Student: The target is the HRDC domain of the chicken RecQ-like DNA helicase BLM, and the site spans helices and loops in its latter half, including the tail.

The target sequence is: EEMVKKCLGELTDTCKTLGKIFDVHYFNIFSTSTLKKIAETLSSDAEVLLQIDGVTEDKLEKYGAEIIKVMDKYSEWTTPE

The starting design, an 88-residue minibinder, is: SMQDEQVRLMMEVLKKLPDAGEKKEEVERILEDVIGKNILRRLRRAGREYREGKISYEEYDRRVRRYLRFQGPALLRALREALRILNQ

Structure prediction before any mutation:
């Protein structure tokens, strides 16, 4: 979907920025497959994201604030209370 | 821990925010820049439900911890700035 594609693009850009900061290739932060799964959730809920294969607690402790900020823009439709 | 302090400070902000008058918009912008509009909205709702007696303190604490999970030092700085503004 168009929203998921936009989300994936922004997630990828965020990971490239994080890769430069941490001096690693962005693929080593999250693979493209993992980023696609994150984008497909359209969710900023950490408990939802932790269910995704390739999303670990260690990685979210390092990079999660930036990833969740991106997902927050797209999460309007997936946030039950 | 850092999350414990973030949660404590966030709850303090949420307690003061409804009565903050003109300071409310400034504080909300500071927090929104760090955690996003939708997470801030959920936090404000949780705070309101707690004040209205609709949820227990334990449920309020659980929700705030869930919404702030994996936030970093920038949130702590933003919360401290928010409280400085609210306490003026």
């Amino acid at each position: 979907e168009e929203m998921v594609k936009k989300c994936l693009g922004e997630l990828t850009d965020t990971c490239k920025t994080l890769g430069k900061i941490f001096d690693v290739h962005y693929f080593n932060i999250f693979s493209t497959s993992t980023l696609k799964k994150i984008a497909e959730t359209l969710s900023s809920d950490a408990e939802v994201l932790l269910q995704i294969d390739g999303v670990t607690e260690d990685k979210l402790e390092k990079y999660g604030a930036e990833i969740i900020k991106v997902m927050d823009k797209y999460s309007e439709w997936t946030t039950p209370e | 821990s850092m999350q414990d302090e973030q949660v404590r400070l966030m709850m303090e902000v949420l307690k003061k925010l409804p009565d903050a008058g003109e300071k409310k918009e400034e504080v909300e912008r500071i927090l929104e820049d760090v955690i996003g509009k939708n997470i801030l909205r959920r936090l404000r709702r949780a705070g309101r439900e707690y004040r209205e007696g609709k949820i227990s303190y334990e449920e309020y604490d659980r929700r705030v911890r869930r919404y702030l999970r994996f936030q970093g030092p920038a949130l702590l700085r933003a919360l401290r700035e928010a409280l400085r503004i609210l306490n003026q």

How do they meet?

Tutor: All structures and binding effects here are computed, not measured. The binder's Phe70, in a loop, rests against the target's Ala46, Leu50, Glu57, Leu60, Glu61 and Ile68. On binder helix 4, Arg63, Arg66 and Arg69 form salt bridges with acidic target residues. The backbone at the start of binder helix 3 hydrogen bonds to target Asp72.

Student: The first round changes the binder's arginine 45 to histidine, glutamine 71 to arginine and glycine 72 to phenylalanine. Is predicted binding better or worse?

Tutor: Far worse, with no reliable bound arrangement. Binder Arg45 has no steady contact beforehand, while Gln71 and Gly72 lightly brush target Ala65. Larger residues might disturb the Phe70 loop, but no replacement is tested alone. The starting design remains our template, the best so far.

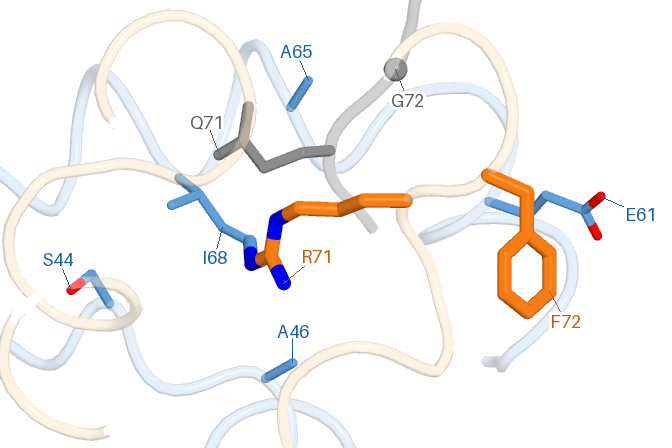
Glutamine 71 to arginine and glycine 72 to phenylalanine near target Ala65 and Ile68, with old side chains gray, new ones orange and target residues blue. The close-ups each come from a single predicted structure, whose polar contacts are dashed; the description keeps to bonds found in a majority of the models.

Student: How does predicted affinity change with isoleucine 39 to threonine and arginine 45 to phenylalanine?

Tutor: It falls. On binder helix 3, Thr39 keeps the backbone hydrogen bond to target Asp72 and adds one through its hydroxyl, while Phe45 gains contact with target Thr79. Binder Arg69 leaves target Ala46, but the contacts don't clearly explain the drop. Neither replacement is kept.

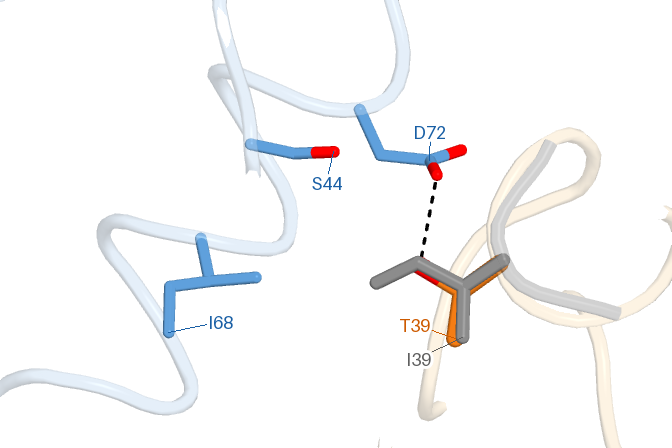
Isoleucine 39 to threonine, with target Ser44, Ile68 and Asp72.

Student: True or false: with arginine 45 to phenylalanine and tyrosine 67 to arginine, the binder is predicted to bind less tightly than the template.

Tutor: False; it is predicted to bind more tightly, and becomes the template. Phe45 makes no steady contact. On helix 4, Tyr67's hydrogen bond to target Glu81 gives way to Arg67 grazing target Asp45 and Glu81. Positive charge plausibly suits these acidic neighbours, though its effect isn't isolated.

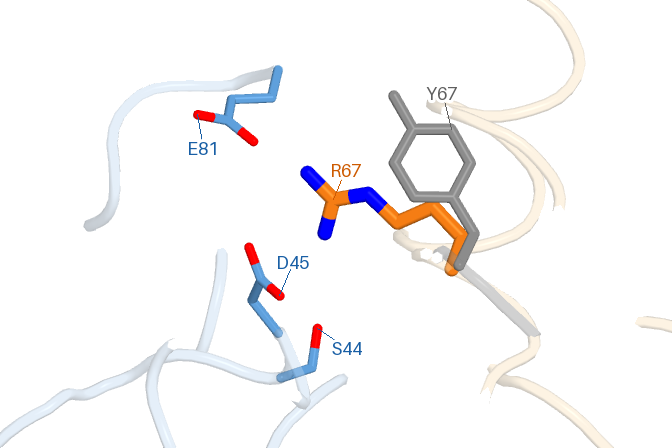
Tyrosine 67 to arginine, with target Ser44, Asp45 and Glu81.

Student: Better, worse or tie for isoleucine 39 to valine with arginine 67 to glutamate?

Tutor: Worse, by a large predicted margin, so the template stays. Val39 retains the backbone bond to target Asp72, but Glu67 finds no steady partner, and binder Arg66 loses its salt bridge to target Glu47. The acidic surface may repel the glutamate.

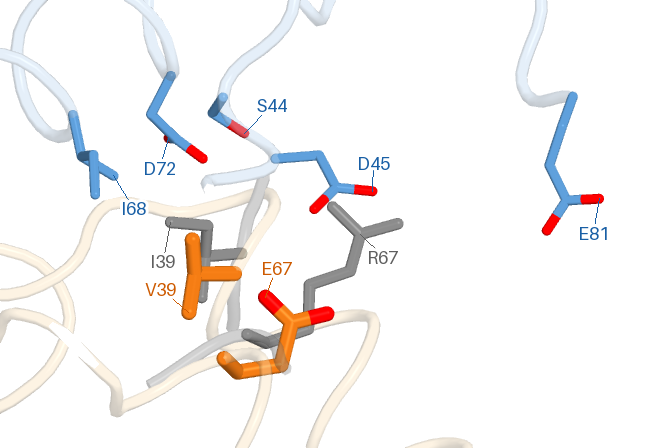
Isoleucine 39 to valine and arginine 67 to glutamate, with target Asp45, Asp72 and Glu81.

Student: Do glutamine 3 to methionine and arginine 8 to alanine leave binding better or worse?

Tutor: Neither; predicted binding is about equal, and the template is unchanged. Both positions lie on helix 1, without lasting target contact before or after. Binder Arg67 gains a salt bridge to target Glu81, to no evident benefit.

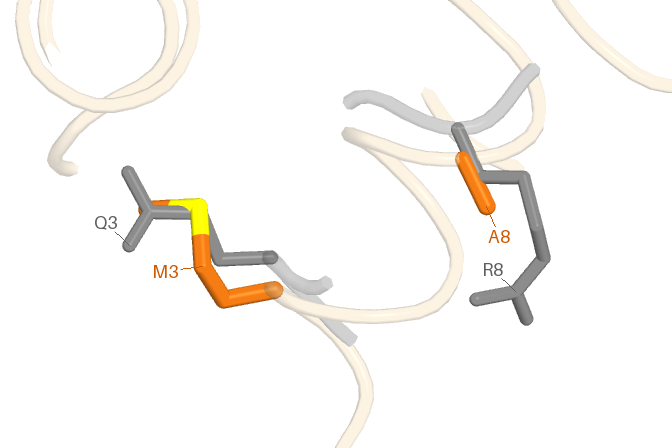
Glutamine 3 to methionine and arginine 8 to alanine, with no target residue near enough to draw.

Student: What happens to predicted affinity with glutamate 26 to lysine and glutamine 71 to phenylalanine?

Tutor: It falls, and both are dropped. Position 26, on helix 2, stays out of contact. Phe71 lies against target Ala65 and Ile68, which glutamine only brushes. That added packing looks favorable, so the contacts leave this loss unexplained.

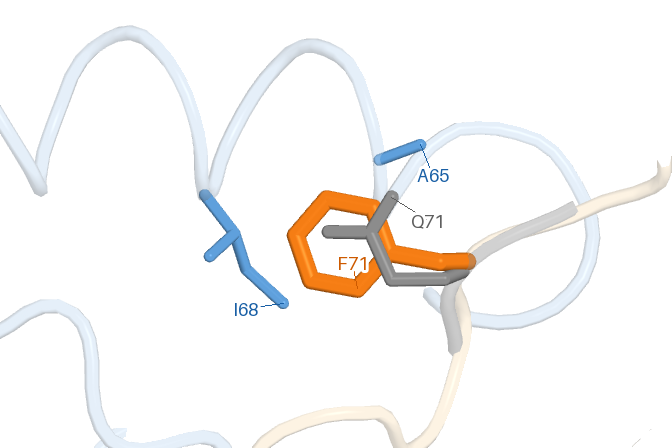
Glutamine 71 to phenylalanine, with target Ala65 and Ile68.

Student: True or false: valine 34 to tryptophan, lysine 37 to arginine and isoleucine 39 to threonine together weaken predicted binding.

Tutor: False; predicted binding tightens, giving a new template. Trp34, on helix 2, only grazes target Lys69, as valine does. Arg37 keeps the backbone bond to target Asp72 but lacks lysine's salt bridge to target Glu76. Thr39 adds its hydroxyl bond to Asp72. Elsewhere, binder Phe45 meets target Thr79, and binder Arg67 bonds to target Ser44. Threonine also appears in an earlier losing round, so any benefit may depend on its companions.

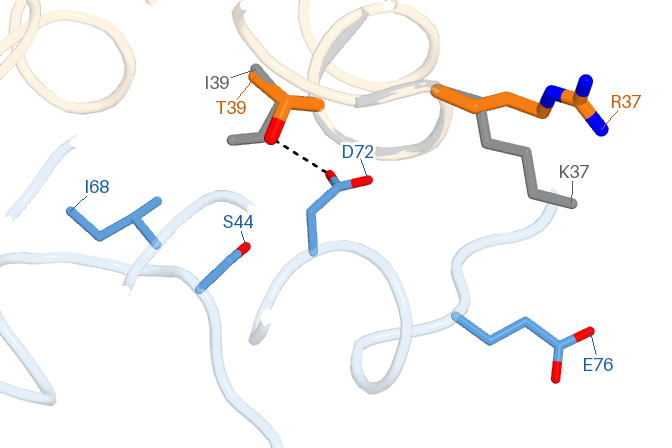
Isoleucine 39 to threonine and lysine 37 to arginine, with target Asp72 and Glu76.

Student: How would you tag arginine 37 to lysine, threonine 39 to lysine and phenylalanine 45 to arginine: better, worse or tie?

Tutor: Far worse in the prediction, so none is kept. The backbone bonds to target Asp72 survive, but threonine's side-chain bond goes, and Lys39 forms no salt bridge in its place. The template's Phe45 lies against target Trp77, Thr79 and Pro80, whereas Arg45 merely skims Glu81. Either loss could contribute.

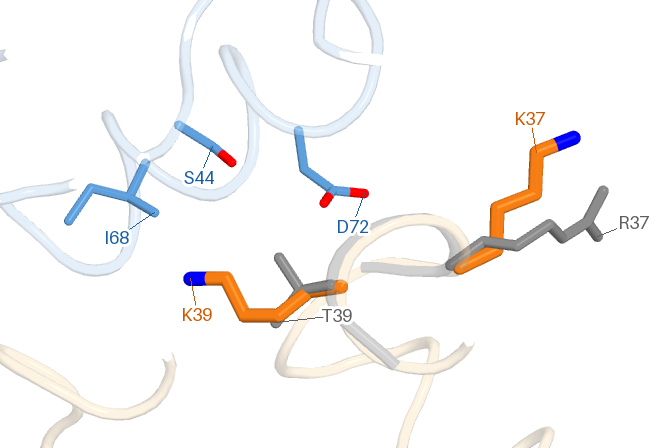
Threonine 39 to lysine and arginine 37 to lysine, with target Ser44, Ile68 and Asp72.

Student: Is modelled binding better or worse after tyrosine 60 to lysine, aspartate 61 to glutamate and proline 73 to glutamate?

Tutor: Worse, and the template stands. These positions, on helices 4 and 5, make no steady target contact in either form. Binder Arg41 and Arg42 lose their packing against target Trp77, so the effect may be indirect, through the binder's shape or seating.

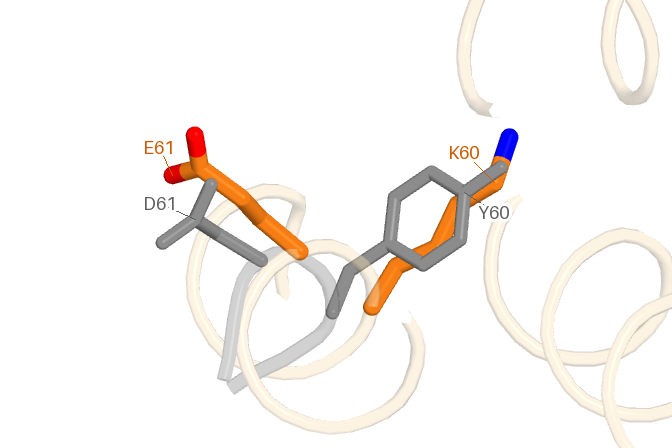
Tyrosine 60 to lysine and aspartate 61 to glutamate, with no target residue close enough to show.

Student: Describe the change in predicted affinity from arginine 42 to serine and phenylalanine 70 to alanine.

Tutor: It falls steeply, and no convincing complex emerges. In the template, which we keep, Arg42 on helix 3 bonds to the backbone of target Ser75 and leans on Trp77, while Phe70 covers the target patch around Leu50 and Leu60. Alanine is probably too small for that patch, and serine too short for arginine's contacts, but this round can't separate them.

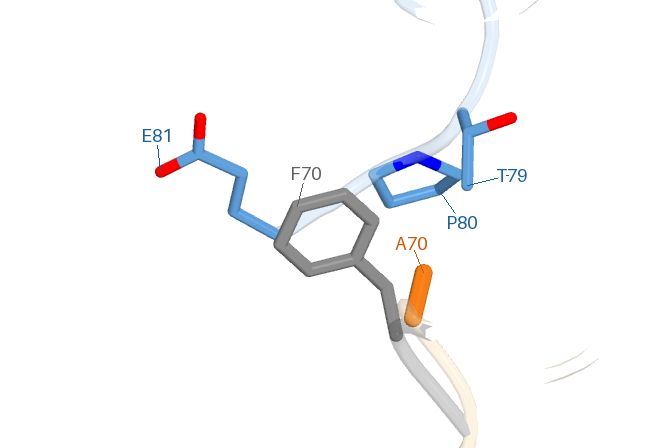
Phenylalanine 70 to alanine, with the old binder laid onto the new pose and target Thr79, Pro80 and Glu81 drawn.

Student: True or false: phenylalanine 45 to asparagine with arginine 48 to threonine is expected to bind less tightly.

Tutor: False; it is expected to bind slightly more tightly, and becomes the template. Both helix 3 positions let go of the target's tail: Phe45's packing disappears, as does Arg48's faint touch on target Thr79 and Pro80. Binder Arg42 leaves target Trp77 and reaches Glu81 and the Thr79 backbone. Smaller side chains may let the tail settle differently.

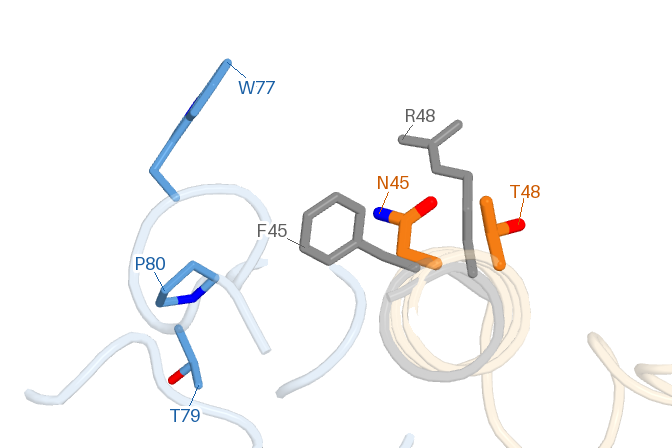
Phenylalanine 45 to asparagine and arginine 48 to threonine, with target Trp77, Thr79 and Pro80.

Student: Better, worse or tie for asparagine 38 to arginine with phenylalanine 70 to tyrosine?

Tutor: Predicted to be far worse, so both are discarded. Arg38, on helix 3, keeps asparagine's contacts and adds a salt bridge to target Glu76. Tyr70 picks up target Gly64 but loses Leu50 and Ile68. Its hydroxyl may fit poorly on that greasy patch, though Arg38 could share the blame.

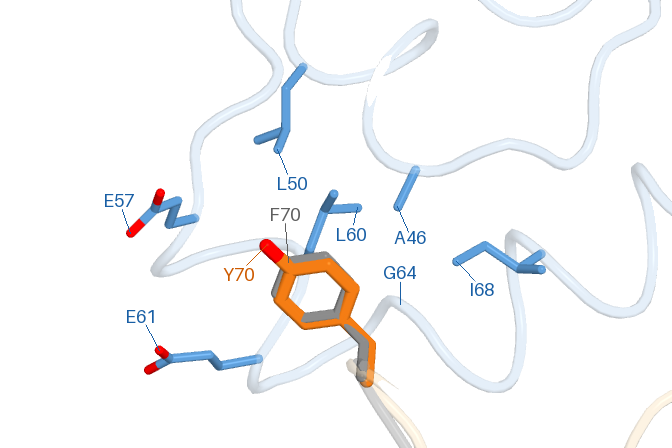
Phenylalanine 70 to tyrosine, with target Ala46, Leu50, Leu60, Gly64 and Ile68.

Student: Do glycine 36 to methionine and arginine 42 to serine make predicted binding better or worse?

Tutor: Much worse, with no dependable placement on the target, so the template holds. Gly36 only grazes target Asp72, but its flexibility may suit the loop into helix 3. Arg42 hydrogen bonds to target Ser75 and Thr79 in the template. Both rounds with Ser42 fare badly, which suggests the arginine matters without isolating it.

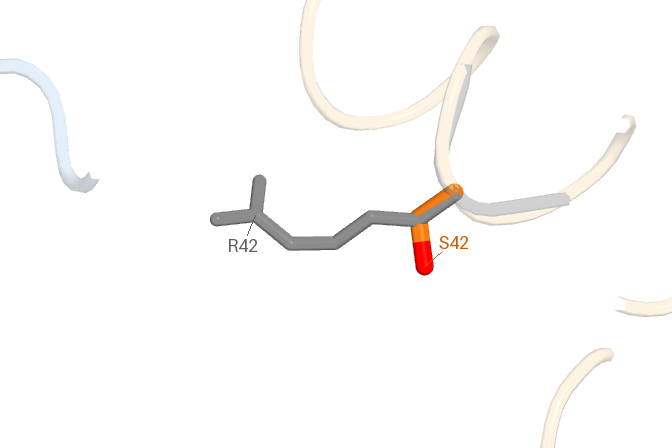
Arginine 42 to serine, with the old binder laid onto the new pose and no target residue near enough to draw.

Student: How does predicted affinity respond to arginine 62 to glutamate and arginine 67 to glutamate?

Tutor: It drops sharply, leaving the bound arrangement uncertain. In the template, which stays, Arg62 on helix 4 forms a salt bridge with target Glu81, and Arg67 bonds to target Ser44 and the Glu81 backbone. Reversing both charges probably turns attraction into repulsion.

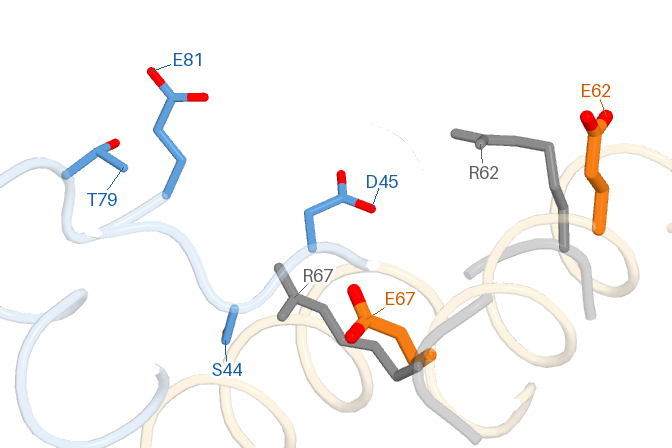
Arginine 67 to glutamate and arginine 62 to glutamate, with target Ser44, Asp45, Thr79 and Glu81.

Student: True or false: arginine 37 to histidine, arginine 62 to tyrosine and arginine 69 to valine loosen predicted binding.

Tutor: True, it is predicted to bind far less tightly, with no trustworthy pose, and none is kept. Arg37 bonds to the target through its backbone, but Arg62 and Arg69 pair with target Glu81 and Glu57. Neutral replacements cannot supply those salt bridges, a likely part of the loss.

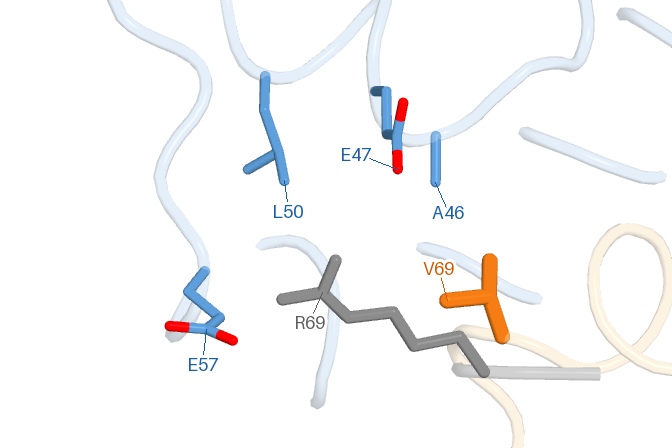
Arginine 69 to valine, with target Ala46, Glu47, Leu50 and Glu57.

Student: Which design comes out best overall?

Tutor: The template from the eleventh round: SMQDEQVRLMMEVLKKLPDAGEKKEEVERILEDWIGRNTLRRLRNAGTEYREGKISYEEYDRRVRRRLRFQGPALLRALREALRILNQ

It carries valine 34 to tryptophan, lysine 37 to arginine, isoleucine 39 to threonine, arginine 45 to asparagine, arginine 48 to threonine and tyrosine 67 to arginine. Predicted binding is far better than at the start, with moderate confidence in the interface.

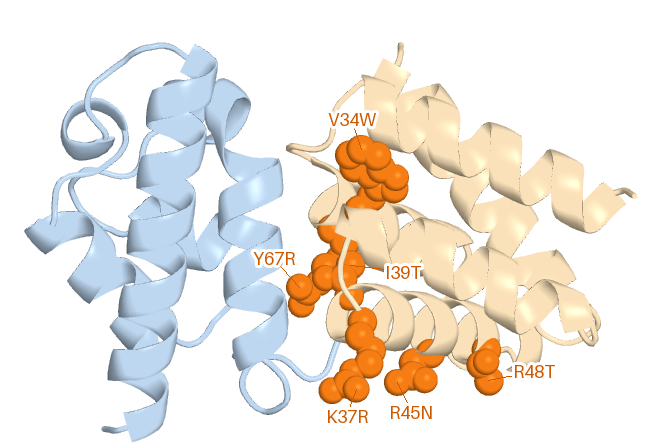
The whole final complex, with the target pale blue, the binder pale orange and side chains that differ from the start as orange spheres.

Student: What does this target want from a binder?

Tutor: Since the replacements come in groups, individual preferences are inferences. The predictions favor phenylalanine at binder position 70, against the target's hydrophobic Ala46, Leu50, Leu60 and Ile68. They favor a positive helix 4, with arginines at 62, 63, 66, 67 and 69 facing target Asp45, Glu47, Glu57 and Glu81. On helix 3, they favor backbone bonds from positions 37 to 39 to target Asp72, threonine at 39 in the final setting, and a long hydrogen-bond donor, Arg42, reaching the target's tail. Smaller polar residues suffice at 45 and 48.

They disfavor designs that make those helix 4 arginines acidic or neutral, shorten Arg42, put alanine or tyrosine at 70, or add bulk at binder positions 71 and 72.